Designing a minibinder against EspC

The target was the excreted virulence factor EspC (type VII ESX diderm) from Crossiella.

Target sequence: MTADKFTTRSAELERYAATLARIGEGLSRQAATAAGIQLGHEAYGVIGTQFAGDLNKQASEARARIEDGAQGLQDVAKSLKDAALTYQDAEDAVRDSFDGKK

Starting binder sequence: GIKEKLKDLLKKLKKIYRFFKKLFKESDDESIKIFKNILKYNISKILKVLLEIAEFFGGGDFDDIKDEAEEFEKELD

Here is the predicted structure of the unmutated complex.
């Protein structure tokens, strides 16, 4: 059975998509941390006096920029999953040809 | 397609980092340093995956994205 070669390529694309989506979730959490600094006293949620002192303007901008990046990650992840389906369909067609089940 | 989305993502990552790099210049606080390091780590992981994606599709079509990502990776350091 030769499915391992084609499965590896589809599986790689799915792995890239999953990794980017997971990083995107982490970035969204970091954006929420930046926006909520005045509310939190967590070690990484307390940003220095200058950042905290100008928080109203910069927190909104910081959150928006990070969330925009997280959206970009999701867009790439979806495109990679779509490409993986194309590779999977090609892998299935090759396997069905060898099996002769058509 | 995928190339367009990769270029767009790379542009967004640069905007994030450069905004925070400017912000970090105004503070020596350790909490800001920790936040910066986490952000750099996340962006670095994304760039490594982008380079792998460029290699996966191969050919010269993704070379401009690969070069841009490598240049930005140097900026992170």
């Amino acid at each position: 059975m030769t499915a391992d070669k084609f499965t590896t390529r589809s599986a790689e694309l799915e792995r890239y998509a999953a990794t980017l989506a997971r990083i995107g979730e982490g970035l969204s959490r970091q954006a929420a941390t930046a926006a909520g600094i005045q509310l939190g006293h967590e070690a990484y949620g307390v940003i220095g006096t200058q950042f905290a002192g100008d928080l109203n303007k910069q927190a909104s901008e910081a959150r928006a920029r990070i969330e925009d990046g997280a959206q970009g990650l999701q867009d790439v992840a979806k495109s990679l999953k779509d490409a993986a389906l194309t590779y999977q369909d090609a892998e299935d067609a090759v396997r069905d040809s060898f099996d002769g089940k058509k | 397609g995928i190339k367009e989305k990769l270029k767009d993502l790379l542009k967004k990552l640069k905007k994030i980092y450069r905004f925070f790099k400017k912000l970090f210049k105004e503070s020596d606080d350790e909490s800001i340093k920790i936040f910066k390091n986490i952000l750099k780590y996340n962006i670095s992981k994304i760039l490594k995956v982008l380079l792998e994606i460029a290699e996966f599709f191969g050919g010269g079509d993704f070379d401009d994205i690969k070069d841009e990502a490598e240049e930005f990776e140097k900026e992170l350091d």

Every structure here was modeled, and every binding outcome is a prediction from those models rather than a measurement.

1. The first trial put alanine in place of the binder's Lys5, which lay against target Asp75 and Ser79. The variant was predicted to bind less strongly than the parent sequence (the best design so far, here the starting one). Alanine touched only target Val76, and binder Asp8 ended up near Asp75. Lysine had probably offered both reach and a useful positive charge beside that acid.

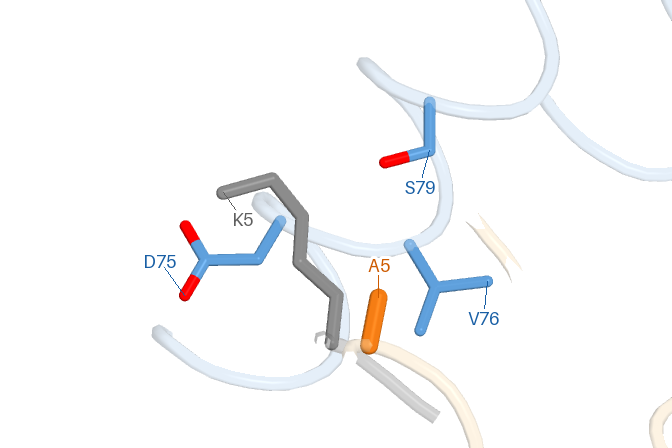
Alanine in place of Lys5 near target Asp75, Val76 and Ser79, with the old side chain gray, the new one orange and target residues blue. In every panel, a dashed line is a polar contact in that particular model; the discussion ignores those that don't recur across predictions.

2. Threonine went in place of binder Ile38, which only grazed target Gln30. Following this replacement, predicted binding stayed about as strong as before. Threonine settled against Gln30, but the extra contact apparently counted for little, and the parent sequence was kept.

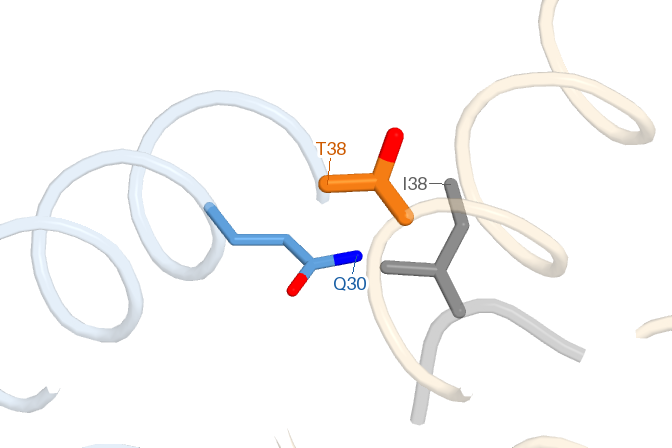
Threonine in place of Ile38, with target Gln30.

3. Four binder positions changed: phenylalanine in place of Ser31 and Ile34, serine in place of Phe35, and tyrosine in place of Glu52. Ser31 had touched target Val46, Ile34 nothing consistently, Phe35 target Gln30, Ala34 and Ile47, and Glu52 target Tyr16. The set greatly weakened predicted affinity. Phe31 reached target Ile37 and Leu39, and Tyr52 stayed on Tyr16, but Ser35 hardly met Gln30. Lost hydrophobic bulk at 35 is a plausible cause, though it was not isolated.

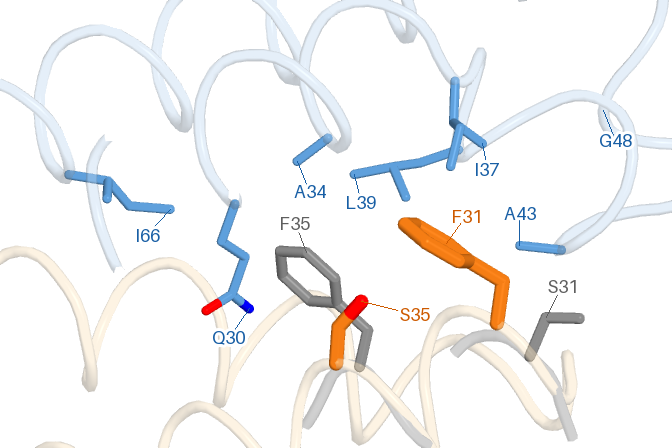
Phenylalanine in place of Ser31 and serine in place of Phe35, near target Gln30, Ala34, Ile37 and Leu39.

4. This trial put tyrosine in place of binder Phe56, which sat among target Arg9, Glu12, Leu13, Tyr16 and Tyr87 and made a backbone hydrogen bond to Arg9. Modeled affinity sank far below that of the parent sequence. Tyrosine hydrogen-bonded to the Arg9 backbone and kept most neighbors, but lost Tyr87. The site may have been unable to take a hydroxyl without displacing the ring.

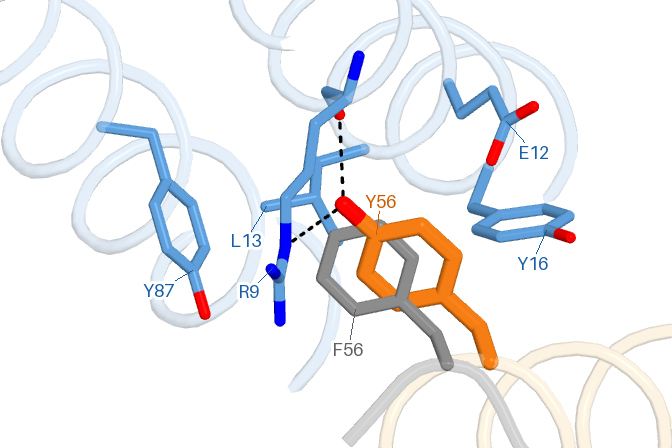
Tyrosine in place of Phe56, among target Arg9, Glu12, Leu13, Tyr16 and Tyr87.

5. Arginine was tried in place of binder Ile46, which rested on target Ile23 and Leu73. With it in the binder, predicted affinity fell steeply. The model gave no reliable binding arrangement, so new contacts could not be read. A long, charged side chain probably could not be buried between those hydrophobic residues.

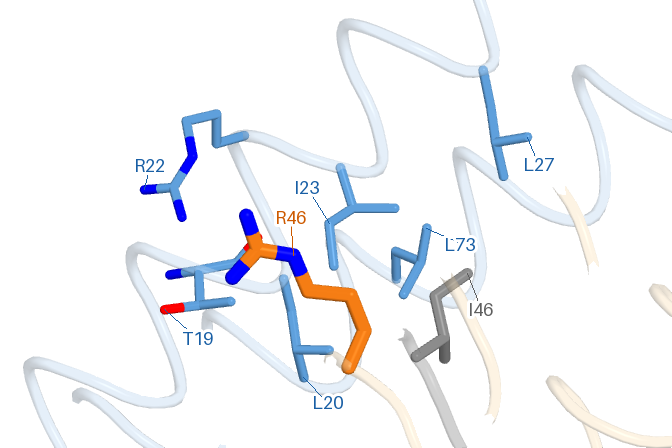
Arginine in place of Ile46, laid onto the earlier design's pose near target Leu20, Ile23, Leu27 and Leu73.

6. The binder received phenylalanine in place of Leu6, leucine in place of Lys12, isoleucine in place of Phe20 and valine in place of Phe57. On the target, Leu6 had touched Val76, Lys12 Gly69 and Asp68 (a salt bridge), and Phe20 Ala62 and Ile66, while Phe57 brushed Leu13 and Leu80. The variant seemed, in the model, to bind less strongly than the parent sequence. Positions 6 and 20 kept their partners and Val57 skimmed only Leu13. Leu12 still touched Asp68 but could not pair with its charge, which may explain part of the loss.

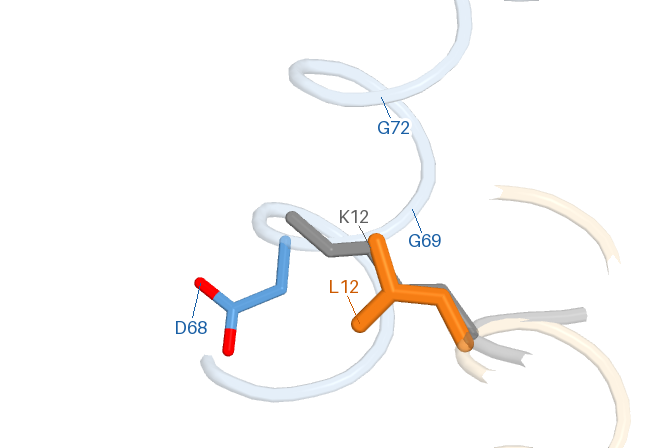
Leucine in place of Lys12, with target Asp68, Gly69 and Gly72.

7. Isoleucine went in place of binder Phe56, the ring lodged between the target's Arg9–Tyr16 stretch and Tyr87. Following this replacement, the binder was expected to bind far more weakly. Isoleucine reached only Leu13 and Tyr16, and the hydrogen bond to Arg9 disappeared. Hydrophobicity alone was evidently no substitute for the ring's shape.

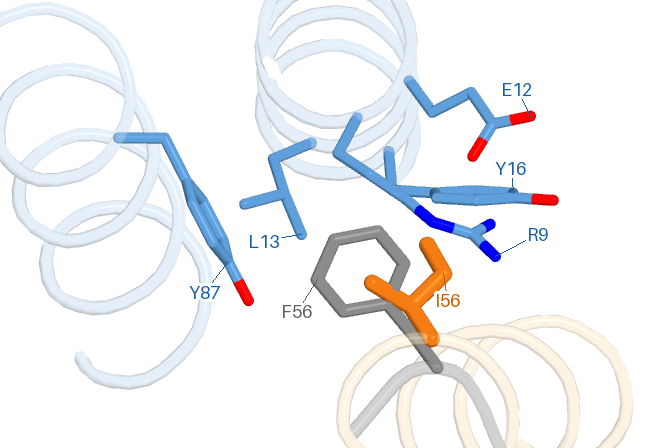
Isoleucine in place of Phe56, among target Arg9, Glu12, Leu13, Tyr16 and Tyr87.

8. This trial put serine in place of binder Ile2, which leaned on target Ser79 and Leu80. That left predicted affinity about as it was, and the parent sequence stayed. Serine hydrogen-bonded to Ser79, while binder Phe57 took up contact with Leu80. Those gains may have offset the lost isoleucine.

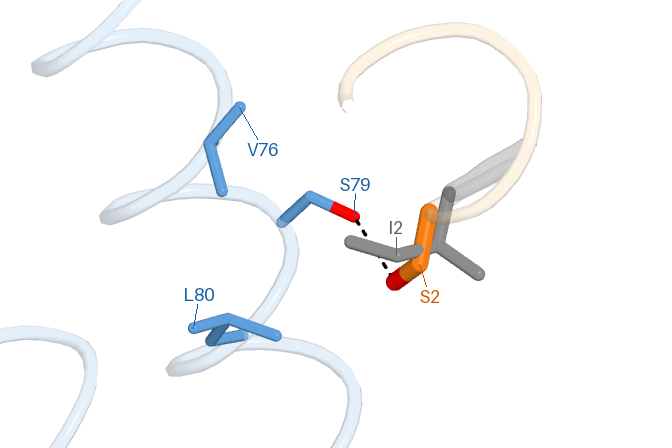
Serine in place of Ile2, with target Val76, Ser79 and Leu80.

9. The binder took tyrosine in place of both Leu6 and Phe35, methionine in place of Leu9, and glutamine in place of Glu52. The leucines had covered target Val76, with Leu9 also on Gly72 and Leu73; Phe35 lay by target Gln30, Ala34 and Ile47, and Glu52 by Tyr16. Affinity probably dropped below that of the parent sequence, by the model's estimate. Met9 added target Gly69, Tyr35 spread to target Thr33, Ile37 and Ile66, and Gln52 kept Tyr16. However, Tyr6 nearly left Val76, and binder Lys5 lost Asp75 and Ser79. Loosening at that end may have outweighed the gains.

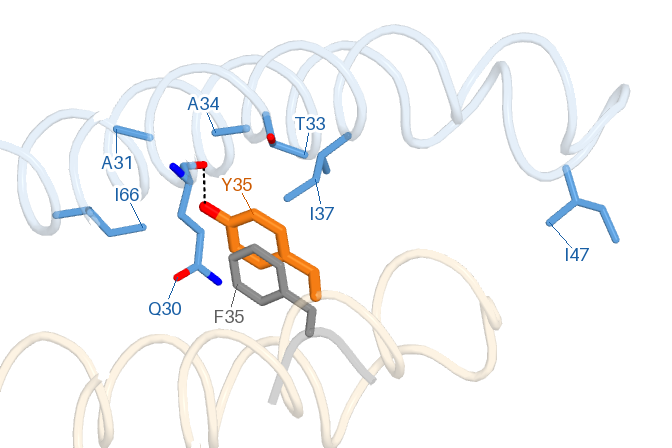
Tyrosine in place of Phe35, near target Gln30, Thr33, Ala34, Ile37, Ile47 and Ile66.

10. The binder replacements were glycine in place of Ile2, glutamate in place of Leu23, lysine in place of Leu39 and glutamine in place of Glu52. Their target partners had been Ser79 and Leu80, Phe51 and Gln58, Gln30, and Tyr16, respectively. With all four in, computed affinity fell sharply. The binder shifted: Gly2 scarcely touched Ser79, Glu23 made only a backbone hydrogen bond to Gln58, Lys39 had no lasting partner, and Gln52 remained on Tyr16. Removing three hydrophobic side chains at once likely unseated it.

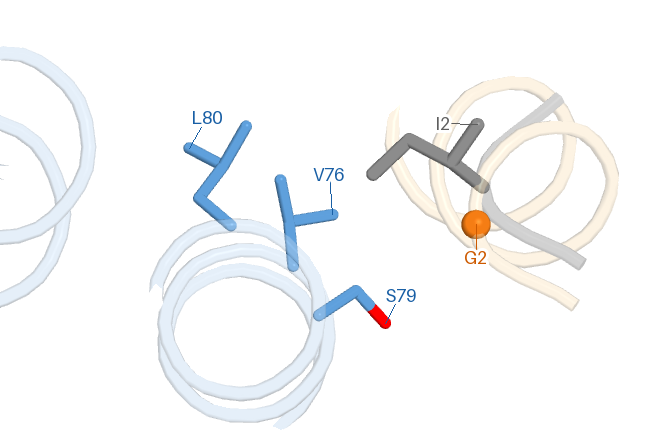
Glycine in place of Ile2, with target Val76, Ser79 and Leu80.

11. Leucine was tried in place of binder Phe56, whose ring spanned target Arg9, Glu12, Leu13, Tyr16 and Tyr87. It appeared from the prediction that this variant bound much less strongly than the parent sequence. Leucine kept the first three neighbors but lost both tyrosines and the hydrogen bond to Arg9. Like isoleucine, it seemed to fill only part of the site.

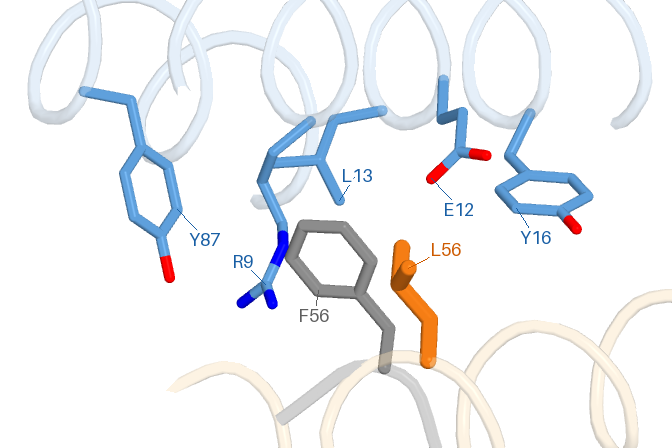
Leucine in place of Phe56, among target Arg9, Glu12, Leu13, Tyr16 and Tyr87.

12. Glutamine went in place of binder Phe56, at the same site beside target Tyr16 and Tyr87. Following the replacement, modeled binding was far weaker. Glutamine made just a hydrogen bond to Tyr16, which presumably could not repay the loss of a broad nonpolar surface.

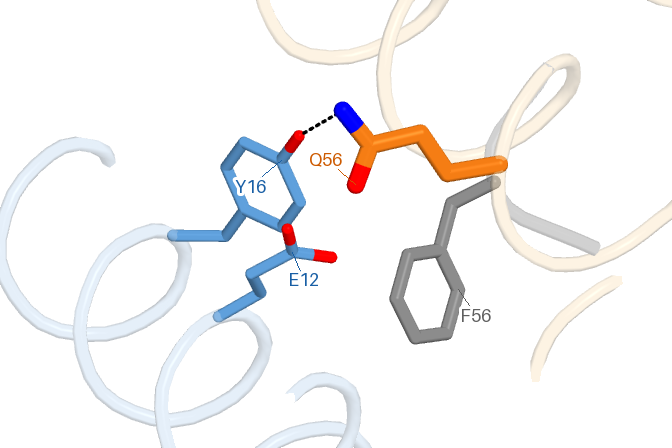
Glutamine in place of Phe56, with the old binder laid onto the new pose, beside target Glu12 and Tyr16.

13. This trial put glutamate in place of binder Phe19, which covered target Glu61, Ala62 and Arg65. The replacement weakened predicted affinity. Glutamate formed a salt bridge with Arg65 but gave up the other two residues, and binder Lys15 came close to the like-charged Arg65. An exposed ion pair was probably worth less than the ring's packing.

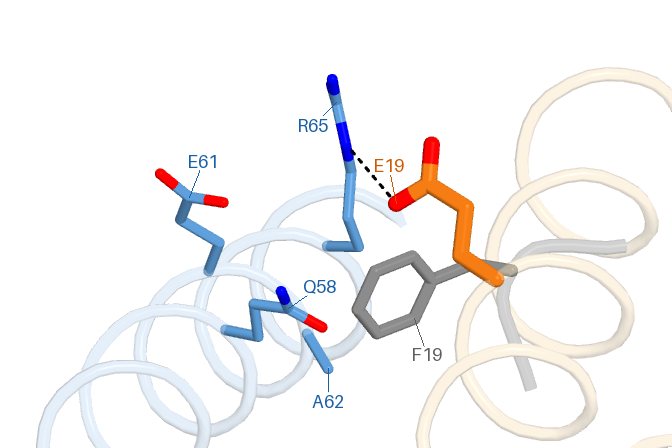
Glutamate in place of Phe19, with target Gln58, Glu61, Ala62 and Arg65.

14. Valine was tried in place of binder Asn42, which touched target Leu27 and hydrogen-bonded to Gln30. Expected affinity slid below that of the parent sequence. The binder shifted, Val42 met target Leu39 instead, and binder Phe35 lost its hold on Gln30. Short, branched valine may have fitted poorly against this part of the target helix.

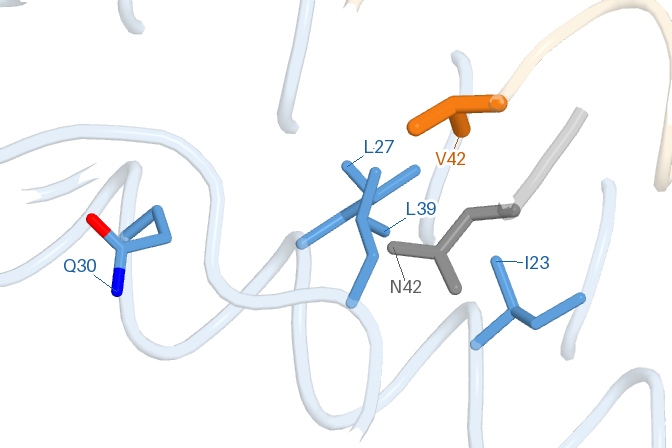
Valine in place of Asn42, with target Ile23, Leu27, Gln30 and Leu39.

15. The binder received glutamine in place of Lys12, valine in place of both Ile16 and Glu52, and threonine in place of Ile34. Lys12 had paired with target Asp68, Ile16 lay on target Arg65 and Ile66, Glu52 touched target Tyr16, and Ile34 had no regular partner. With these in, predicted affinity plunged. No trustworthy complex emerged, so contacts could not explain the result. Losing the salt bridge while trimming nearby Ile16 is one possibility.

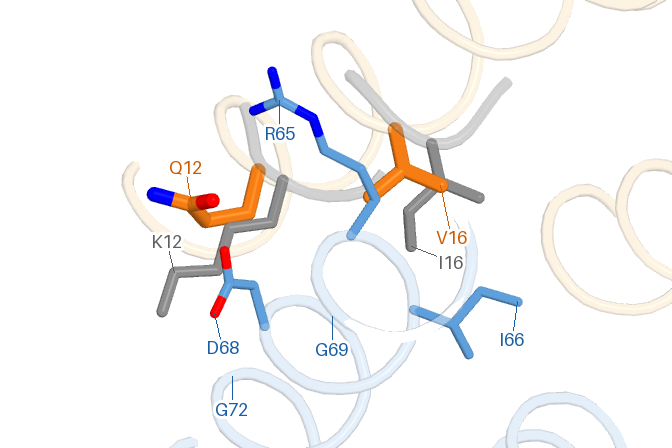
Valine in place of Ile16 and glutamine in place of Lys12, near target Arg65, Ile66, Asp68 and Gly69.

16. Alanine went in place of binder Ile46, which contacted target Ile23 and Leu73. The variant was predicted to bind more strongly than the parent sequence, and it became the new parent. Alanine touched only Ile23, but binder Ile38, Ile53 and Phe57 gained contacts with target Gln30, Leu20 and Leu80, respectively. A smaller side chain may have let the helix settle better, which would also fit the arginine result.

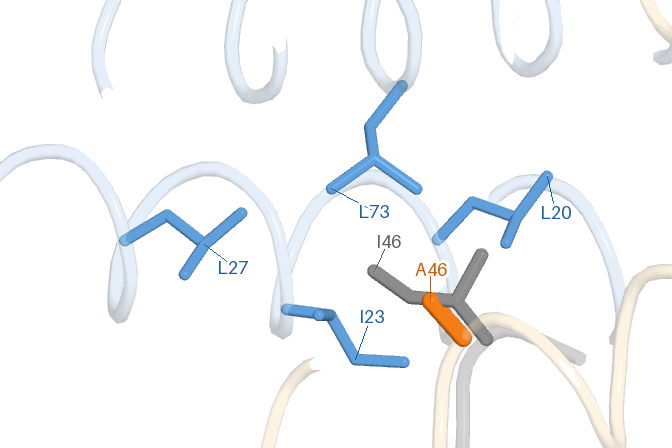
Alanine in place of Ile46, with target Leu20, Ile23, Leu27 and Leu73.

17. The binder, now carrying Ala46, took tyrosine in place of Ser27, threonine in place of Ile34, and leucine in place of both Phe35 and Asn42. Ser27 had grazed target Tyr44, and Ile34 had no steady partner. Phe35 lay on target Gln30, Thr33, Ala34, Ile37 and Ile66, and Asn42 on target Leu27 and Gln30. Following these replacements, predicted binding was stronger, and all four were carried forward. Tyr27 met target Phe51 and hydrogen-bonded to Asp54. Leu35 kept the ring's neighbors except Ile66, and Thr34 stayed uninvolved. Leu42 covered target Ile23, Gly26 and Leu27, a patch valine had missed. Both Tyr27 and Leu42 plausibly helped, but neither was tested alone.

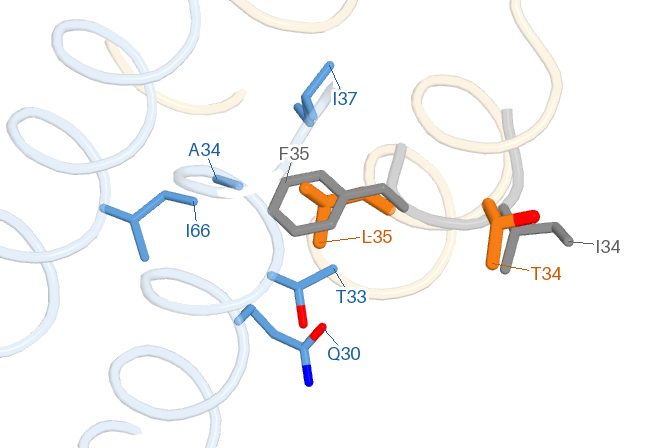
Leucine in place of Phe35 and threonine in place of Ile34, near target Gln30, Thr33, Ala34, Ile37 and Ile66.

18. This trial put leucine in place of binder Tyr27, phenylalanine in place of Leu35, aspartate in place of Glu52 and glutamine in place of Phe56. On the target, Tyr27 had engaged Phe51 and Asp54, Leu35 the stretch from Gln30 to Ile37, Glu52 Tyr16, and Phe56 the site between Arg9 and Tyr87. The set severely weakened computed affinity. The binder adopted a different pose, with Leu27 and Phe35 both on target Phe51, Asp52 just brushing Arg9, and Gln56 hydrogen-bonded to Arg9 and Tyr87. Glutamine at 56 was the likeliest cause, having been so costly alone in trial 12.

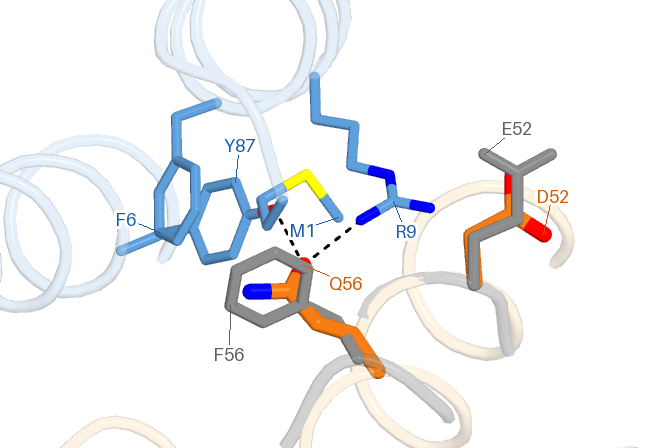
Glutamine in place of Phe56 and aspartate in place of Glu52, with the old binder laid onto the new pose, near target Phe6, Arg9 and Tyr87.

The best design came from trial 17 and differed from the start by Tyr27, Thr34, Leu35, Leu42 and Ala46. Its interface was modeled with confidence, and it was predicted to bind far more strongly than the starting binder.

Final binder sequence: GIKEKLKDLLKKLKKIYRFFKKLFKEYDDESIKTLKNILKYLISKALKVLLEIAEFFGGGDFDDIKDEAEEFEKELD

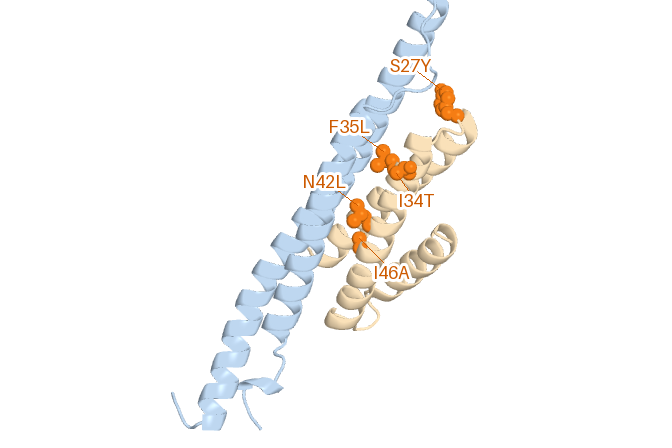
The final complex, with the target pale blue, the binder pale orange and the side chains that differ from the start as orange spheres.

Against this target, the predictions favored two binder helices with closely fitted, mostly hydrophobic faces. The clearest preference was phenylalanine at binder position 56, among target Arg9, Glu12, Leu13, Tyr16 and Tyr87, where even tyrosine was costly. Position 46, facing target Ile23, did best with small, nonpolar alanine. Single replacements also supported keeping Phe19 over target Glu61, Ala62 and Arg65, and Lys5 near target Asp75 and Ser79.

On evidence from grouped replacements only, the models favored binder Tyr27 beside target Phe51 and Asp54, Leu35 by target Ala34 and Ile37, Leu42 over target Ile23 and Leu27, and Lys12 near target Asp68. Binder positions 2 and 38 tolerated serine and threonine, respectively. The predictions argued against charge or bulk at 46, valine at 42, trading the ring at 19 for a salt bridge, and removing several hydrophobic contacts at once.